# Side-chain replacements in a nanobody against a Rho-binding antiterminator

The starting design was a 126-residue nanobody (VHH), modelled against the strands and N-terminus of a Rho-binding antiterminator from Flammeovirgaceae. All structures and binding outcomes described here were predicted by computation, not measured.

Target sequence: MDKIYQPINCSLYDYLEAAITKNETVQLLISVQEEKEQEIISKFKDLFTKKGEEFLVLENGSTIRLDQILFLNGINFKAQNYCSF

Starting design: QVQLVESGGGSVQAGGSLRLSCAASGNIDSIQFLGWFRQAPGKEREGVAALDRFLGITYYADSVKGRFTVSLDNAKNTVYLQMNSLKPEDTALYYCAADTVYSGSSTGLSRDADYWGQGTQVTVSA

Predicted structure:
Amino acid sequence: MDKIYQPINCSLYDYLEAAITKNETVQLLISVQEEKEQEIISKFKDLFTKKGEEFLVLENGSTIRLDQILFLNGINFKAQNYCSF
Amino acid sequence: QVQLVESGGGSVQAGGSLRLSCAASGNIDSIQFLGWFRQAPGKEREGVAALDRFLGITYYADSVKGRFTVSLDNAKNTVYLQMNSLKPEDTALYYCAADTVYSGSSTGLSRDADYWGQGTQVTVSA
């Protein structure tokens, strides 16, 4: 079943922006297909939007849609509450 | 921009095998997903199989799992579809397609993929 993009919470986005700025190496766990997960260790180069969906660019040039992200450095951003406005 | 050219289609009897090829050329550095759709007469186009070029992850439609294998030759920028144990219901026009980003598709490519080939016919007779 195809996965419709779900916007991520603002704390995840802020974390990603900080990681890009600081050129940090981050351990990522992503959802890749039905019940499958993949671990990636990478620095992050950029964030961009295409057709209303948000993407992370890894240092090798590959892209991750932000709703694939399950954990960053062991922190579960899917379980966090909405950010304060 | 990006050109996709399929080859390897043809006619086989049920139980037979075919290998399709799709050569990609042009500005291919941004292409992350390469793979295959098919469309049988009177049916909607459906995703078949695809591969993430950077992460190496493969995607398959349930109807082809265990019978079809997608693979990539990075040196030739060519994706292959090995089709084994072919059935008459596999008869279709097979399209190569490519996306620059993850689409959430269970078969790896969006129905509105960024690039498309012209298609190659596969016919499987009983």

Numbering is sequential along each chain and follows no antibody scheme. In CDR1, Q32 hydrogen-bonded to target T63. In CDR2, F54, L55 and I57 rested against target S62, I40, V32 and Q38, while T58 and Y59 met target Q33. In CDR3, V101 lay against target F48, K50 and F55, Y102 against target R65 and Q68, and D114 formed a salt bridge with target K50. G104 and S106 reached the target's N-terminus.

Each variant was built on, and compared with, the best design so far, termed the template.

## 1. G104Y

The G104Y variant was predicted to bind far less well than the template. The backbone of G104 had hydrogen-bonded to that of target K3, but with tyrosine the binder could not be placed reliably. So close an approach between backbones probably leaves little room for a ring.

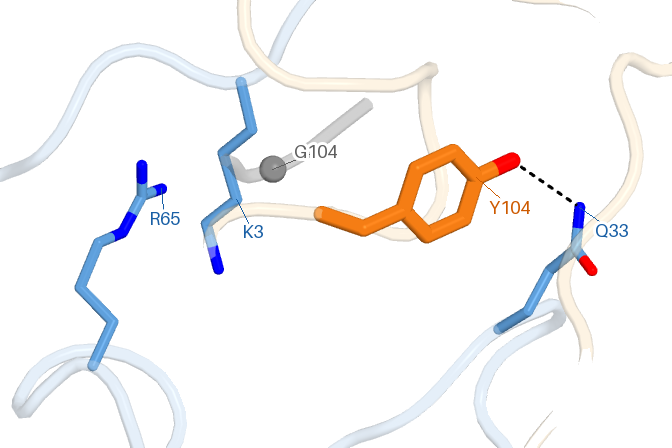
G104Y beside target K3, Q33 and R65, with the old side chain in gray, the new in orange and target residues in blue. The close-ups each come from a single predicted structure, whose polar contacts are dashed; the text counts only contacts that most of the models share.

## 2. Y102F+G104F

The binder was changed by Y102F+G104F, and predicted binding was severely impaired. No dependable complex emerged. Position 102 lost only a hydroxyl, whereas position 104 again received a ring, making the latter the likelier cause, although the effects were not separated.

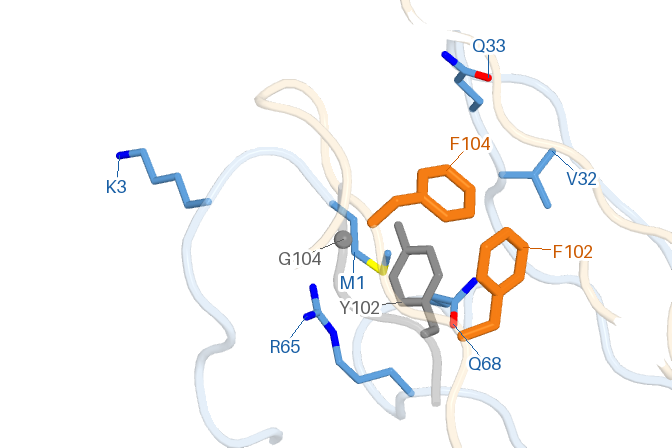
Y102F+G104F with target M1, K3, R65 and Q68.

## 3. Y102Q

The effect of Y102Q was a large reduction in modelled target engagement. Glutamine still lay against target R65 and Q68, but S103 lost its backbone hydrogen bond to target R65, and S106 lost contacts with target M1 and D2. New interactions, including a salt bridge from D99 to target K50, did not compensate. The tyrosine may have helped to position the loop.

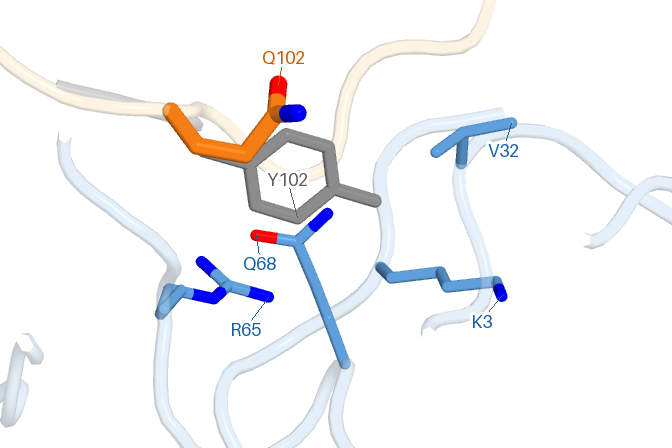
Y102Q with target K3, V32, R65 and Q68.

## 4. Y59H+D112A

The Y59H+D112A variant's predicted affinity decreased sharply. Histidine exchanged the tyrosine's hydrogen bond to the backbone of target V32 for one to target Q33, while position 112 only grazed target K51 before and after. Elsewhere, D99 paired with target K50, but S106 released target M1 and D2. Neither replacement could be blamed individually.

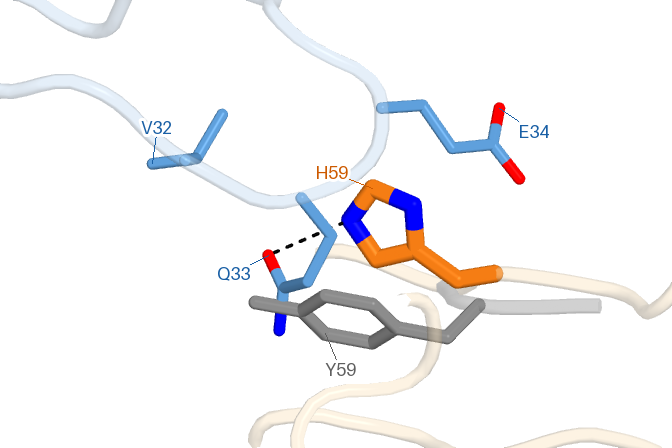
Y59H with target V32, Q33 and E34.

## 5. Y102R

Following Y102R, the target was expected to be bound far worse than by the template. The binder's placement became uncertain. Arginine brought a positive charge to where tyrosine had met target R65, so repulsion may have compounded the loss of the ring.

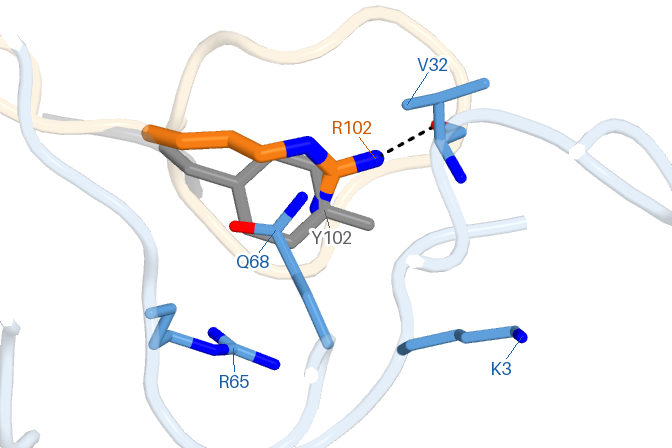
Y102R near target K3, V32, R65 and Q68.

## 6. Y102L+D114G

In the Y102L+D114G variant, the computed association was much weaker than in the template. No convincing binding geometry was found. The pair removed both the ring beside target R65 and Q68 and the carboxylate paired with target K50, and either loss could have mattered.

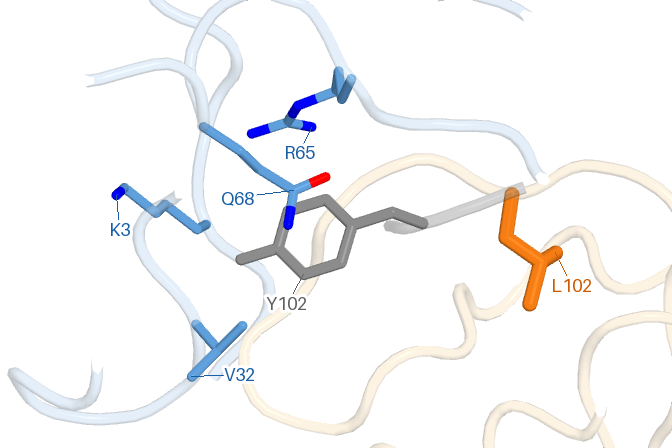
Y102L beside target K3, V32, R65 and Q68.

## 7. Q32L+Y102T

When assessed, Q32L+Y102T fell far short of the template in predicted binding, and its orientation on the target was unresolved. Leucine cannot reproduce the side-chain hydrogen bonds from Q32 to target T63, and threonine has much less reach than tyrosine. Their separate costs remained unknown.

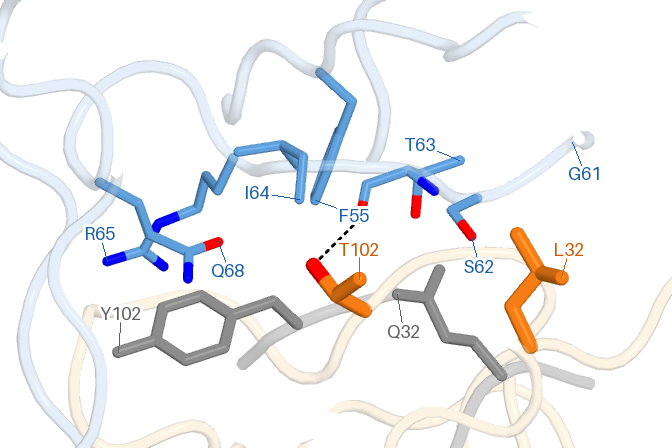
Q32L+Y102T with target S62, T63, R65 and Q68.

## 8. L34M+I57V

Changing the binder by L34M+I57V enhanced predicted binding, and this variant became the template. Position 34 had no persistent target contact with either side chain. The smaller valine at 57 stayed against target V32 and exchanged target Q38 for Q33. In CDR3, D99 gained a salt bridge to target K50, and T100 a backbone hydrogen bond to target T63. The binder may have settled differently, though neither replacement could be credited alone.

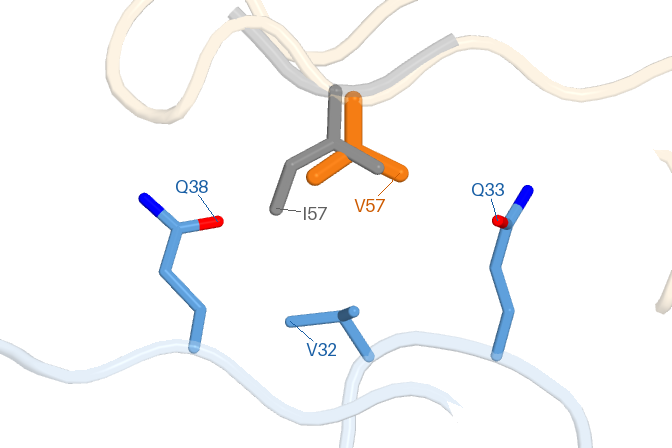
I57V with target V32, Q33 and Q38.

## 9. F33M

With F33M, modelled engagement improved relative to the template, and the replacement was carried forward alongside L34M+I57V. Neither side chain at binder position 33 touched the target consistently. However, F54 now reached target N60 and G61, and S103 hydrogen-bonded to target E53, while Y102 left target R65 and Q68. The benefit was presumably indirect, perhaps because flexible methionine let the loops rearrange.

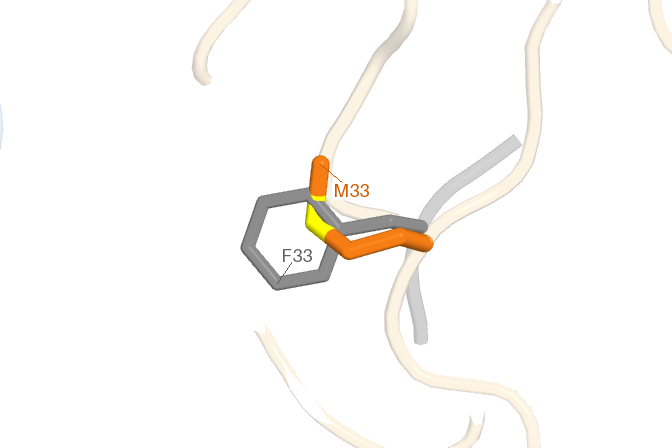
F33M, with no target residue near enough to be drawn.

## 10. S103P

The S103P variant's computed affinity fell steeply. The backbone hydrogen bond to target R65 survived, but proline has no hydroxyl or backbone NH to donate, and the bond to target E53 disappeared. That loss, possibly together with proline's constraint on the loop, offered a plausible explanation.

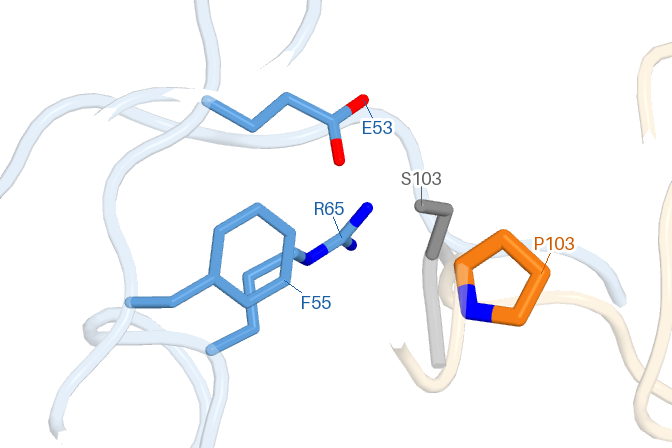
S103P with target E53, F55 and R65.

## 11. V101D+S106N

After V101D+S106N, the target was predicted to be held much less tightly. Aspartate remained against target F48 and F55 and gained a salt bridge to target K50 and a hydrogen bond to target T63. Asparagine still engaged target M1 and D2 and also reached target Q33. The cost of burying a charge beside aromatic rings may have outweighed these gains, although S106N could also have contributed.

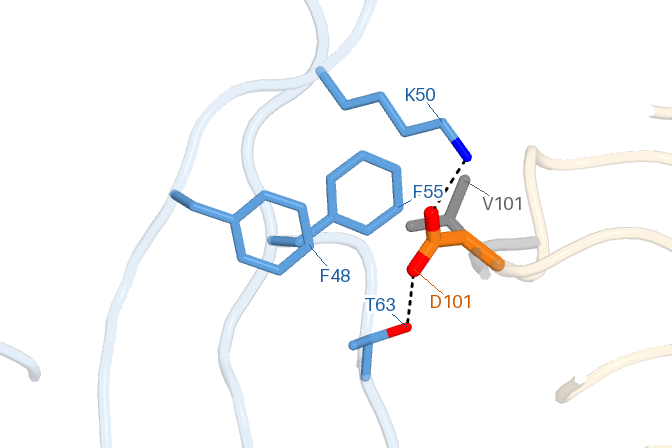
V101D with target F48, K50, F55 and T63.

## 12. M33Y+G104F

In the M33Y+G104F variant, the modelled interaction was far weaker than in the template, with no trustworthy arrangement of the complex. This again fitted a need for glycine opposite target K3, but returning a ring to binder position 33 may also have undone the benefit of methionine.

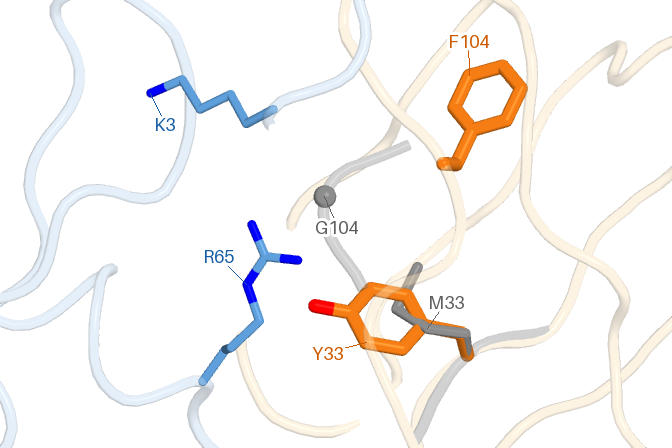
M33Y+G104F superimposed on the template's pose, with target K3 and R65.

## 13. V101E

V101E greatly underperformed the template in predicted binding. Glutamate formed a salt bridge with target K50 and stayed against target F55, but lost target F48, and S103 no longer bonded to target E53. This single replacement suggested that nonpolar contact was worth more here than an added charge pair.

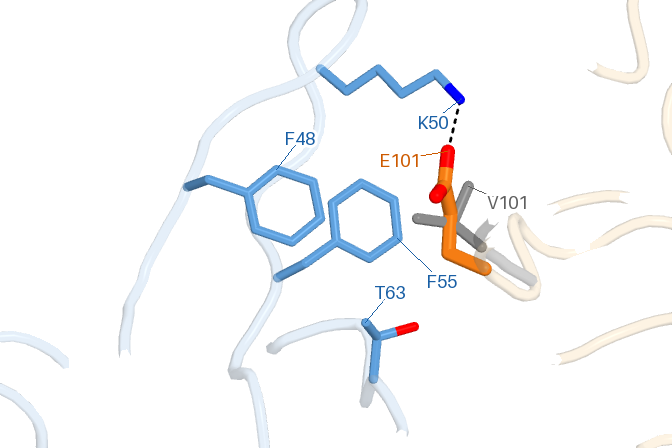
V101E beside target F48, K50, F55 and T63.

## 14. T58I+Y59Q

The replacements T58I+Y59Q led to a large impairment of computed binding. Both positions kept their contacts with target Q33, so local interactions did not explain the result. Farther away, S103 lost target E53 and R65, and F54 lost target G61, although Y102 regained its earlier partners and R111 paired with target D2.

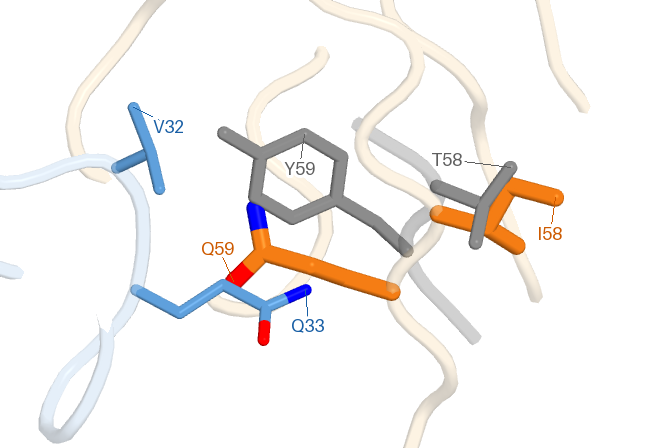
T58I+Y59Q with target V32 and Q33.

## 15. D112W+D114E

With D112W+D114E, predicted engagement was greatly reduced. In this template, D112 held target K51 through a salt bridge, a backbone hydrogen bond and close packing, whereas tryptophan scarcely reached it. E114 preserved the salt bridge to target K50, and F54 lost target N60. Removal of the charge at 112 seemed the likelier cause, but was not tested alone.

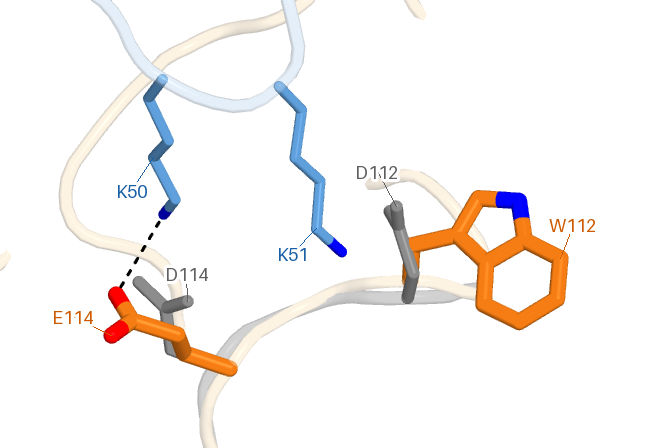
D112W+D114E with target K50 and K51.

## 16. V101S

The V101S variant's expected affinity decreased greatly. Serine retained contact with target F55 but not target F48 or K50, and F54 lost target G61. Since a small neutral polar residue also fared poorly, the site appeared to favor valine's nonpolar bulk beyond the mere absence of charge.

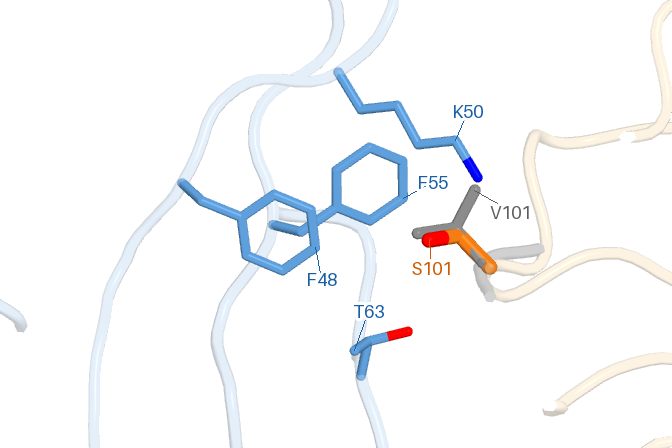
V101S near target F48, K50, F55 and T63.

## 17. S105N+D114W

Following S105N+D114W, the target was predicted to be bound far more weakly, and the binder had no well-defined position. S105 had only brushed target D2, whereas D114 had paired with target K50. Exchanging that acid for a bulky ring was therefore the more plausible source of the decline, though this remained an inference.

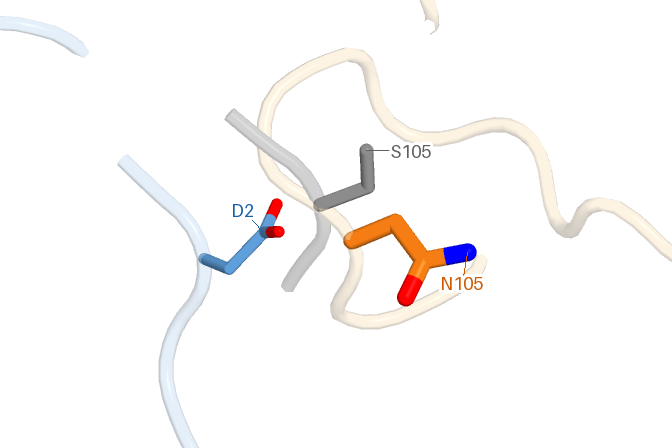
S105N with target D2.

## 18. T58I+S105V

In the T58I+S105V variant, modelled binding was about as strong as in the template, which was retained. Position 58 bonded to target Q33 through its backbone, and isoleucine preserved this. V105 made fuller contact with target D2 than serine had, S106 also settled against that residue, and L55 reached target I64, all without net benefit. The tolerance of T58I here pointed to Y59Q as the probable liability in variant 14.

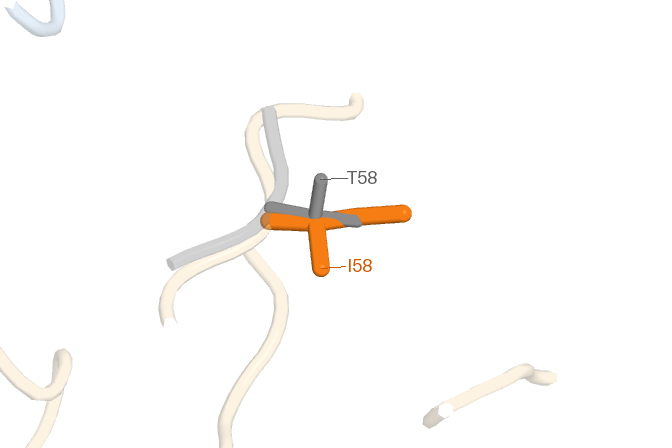
T58I, with no target residue close enough to be shown.

## 19. D99R

On assessment, D99R performed far below the template in predicted binding. The salt bridge to target K50 vanished, and arginine found no lasting partner on the target. T100 lost its backbone bond to target T63 and F54 left target N60 and G61, although Y102 returned to target R65 and Q68. Placing a longer, positive side chain near the lysine probably disturbed the wider interface.

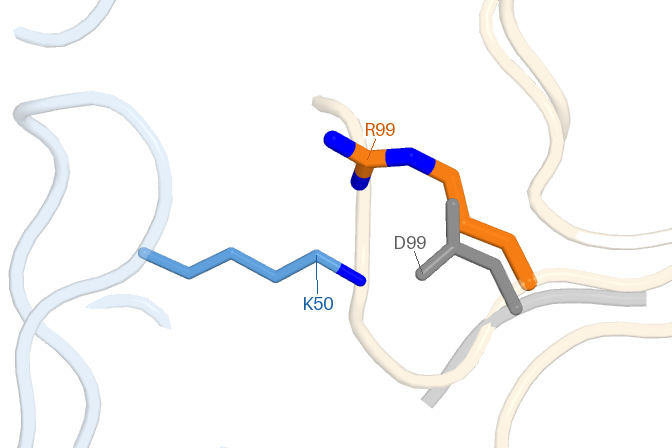
D99R with target K50.

## The final design and the preferences of the target

The best design was variant 9, carrying F33M+L34M+I57V. It was predicted to bind far better than the starting design, with a confidently modelled interface.

Final design: QVQLVESGGGSVQAGGSLRLSCAASGNIDSIQMMGWFRQAPGKEREGVAALDRFLGVTYYADSVKGRFTVSLDNAKNTVYLQMNSLKPEDTALYYCAADTVYSGSSTGLSRDADYWGQGTQVTVSA

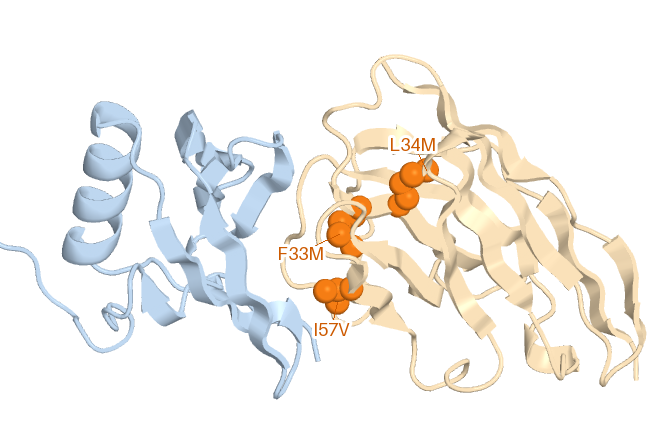
The whole final complex, with the target in pale blue, the binder in pale orange and the side chains of F33M+L34M+I57V as orange spheres.

The predictions favored a CDR3 with acidic residues at 99, 112 and 114 facing target K50 and K51, nonpolar valine at 101 against target F48 and F55, a hydrogen-bond donor at 103 for target E53, and glycine at 104 beside the backbone of target K3. Single replacements supported positions 99, 101, 103 and 104, whereas evidence for 112 and 114 came only from pairs. Tyrosine was preferred at 102 in the starting design, but was not retested after its contacts lapsed.

Outside CDR3, the modelled interface rested on polar Q32 at target T63, aromatic F54 at target N60 to S62, aliphatic L55 at target I30 and Q38, and V57 and Y59 around target V32 and Q33. Methionine was favored at binder position 33 despite lacking steady target contact, and M34 and V57 were favored jointly. Positions 58 and 105 together tolerated branched nonpolar residues.

The predictions disfavored rings at 104, polar or acidic residues at 101, proline at 103, charge reversal at 99 and, less certainly, loss of tyrosine at 59. Added contacts alone were a poor guide, since several variants gained a salt bridge yet were predicted to bind far worse.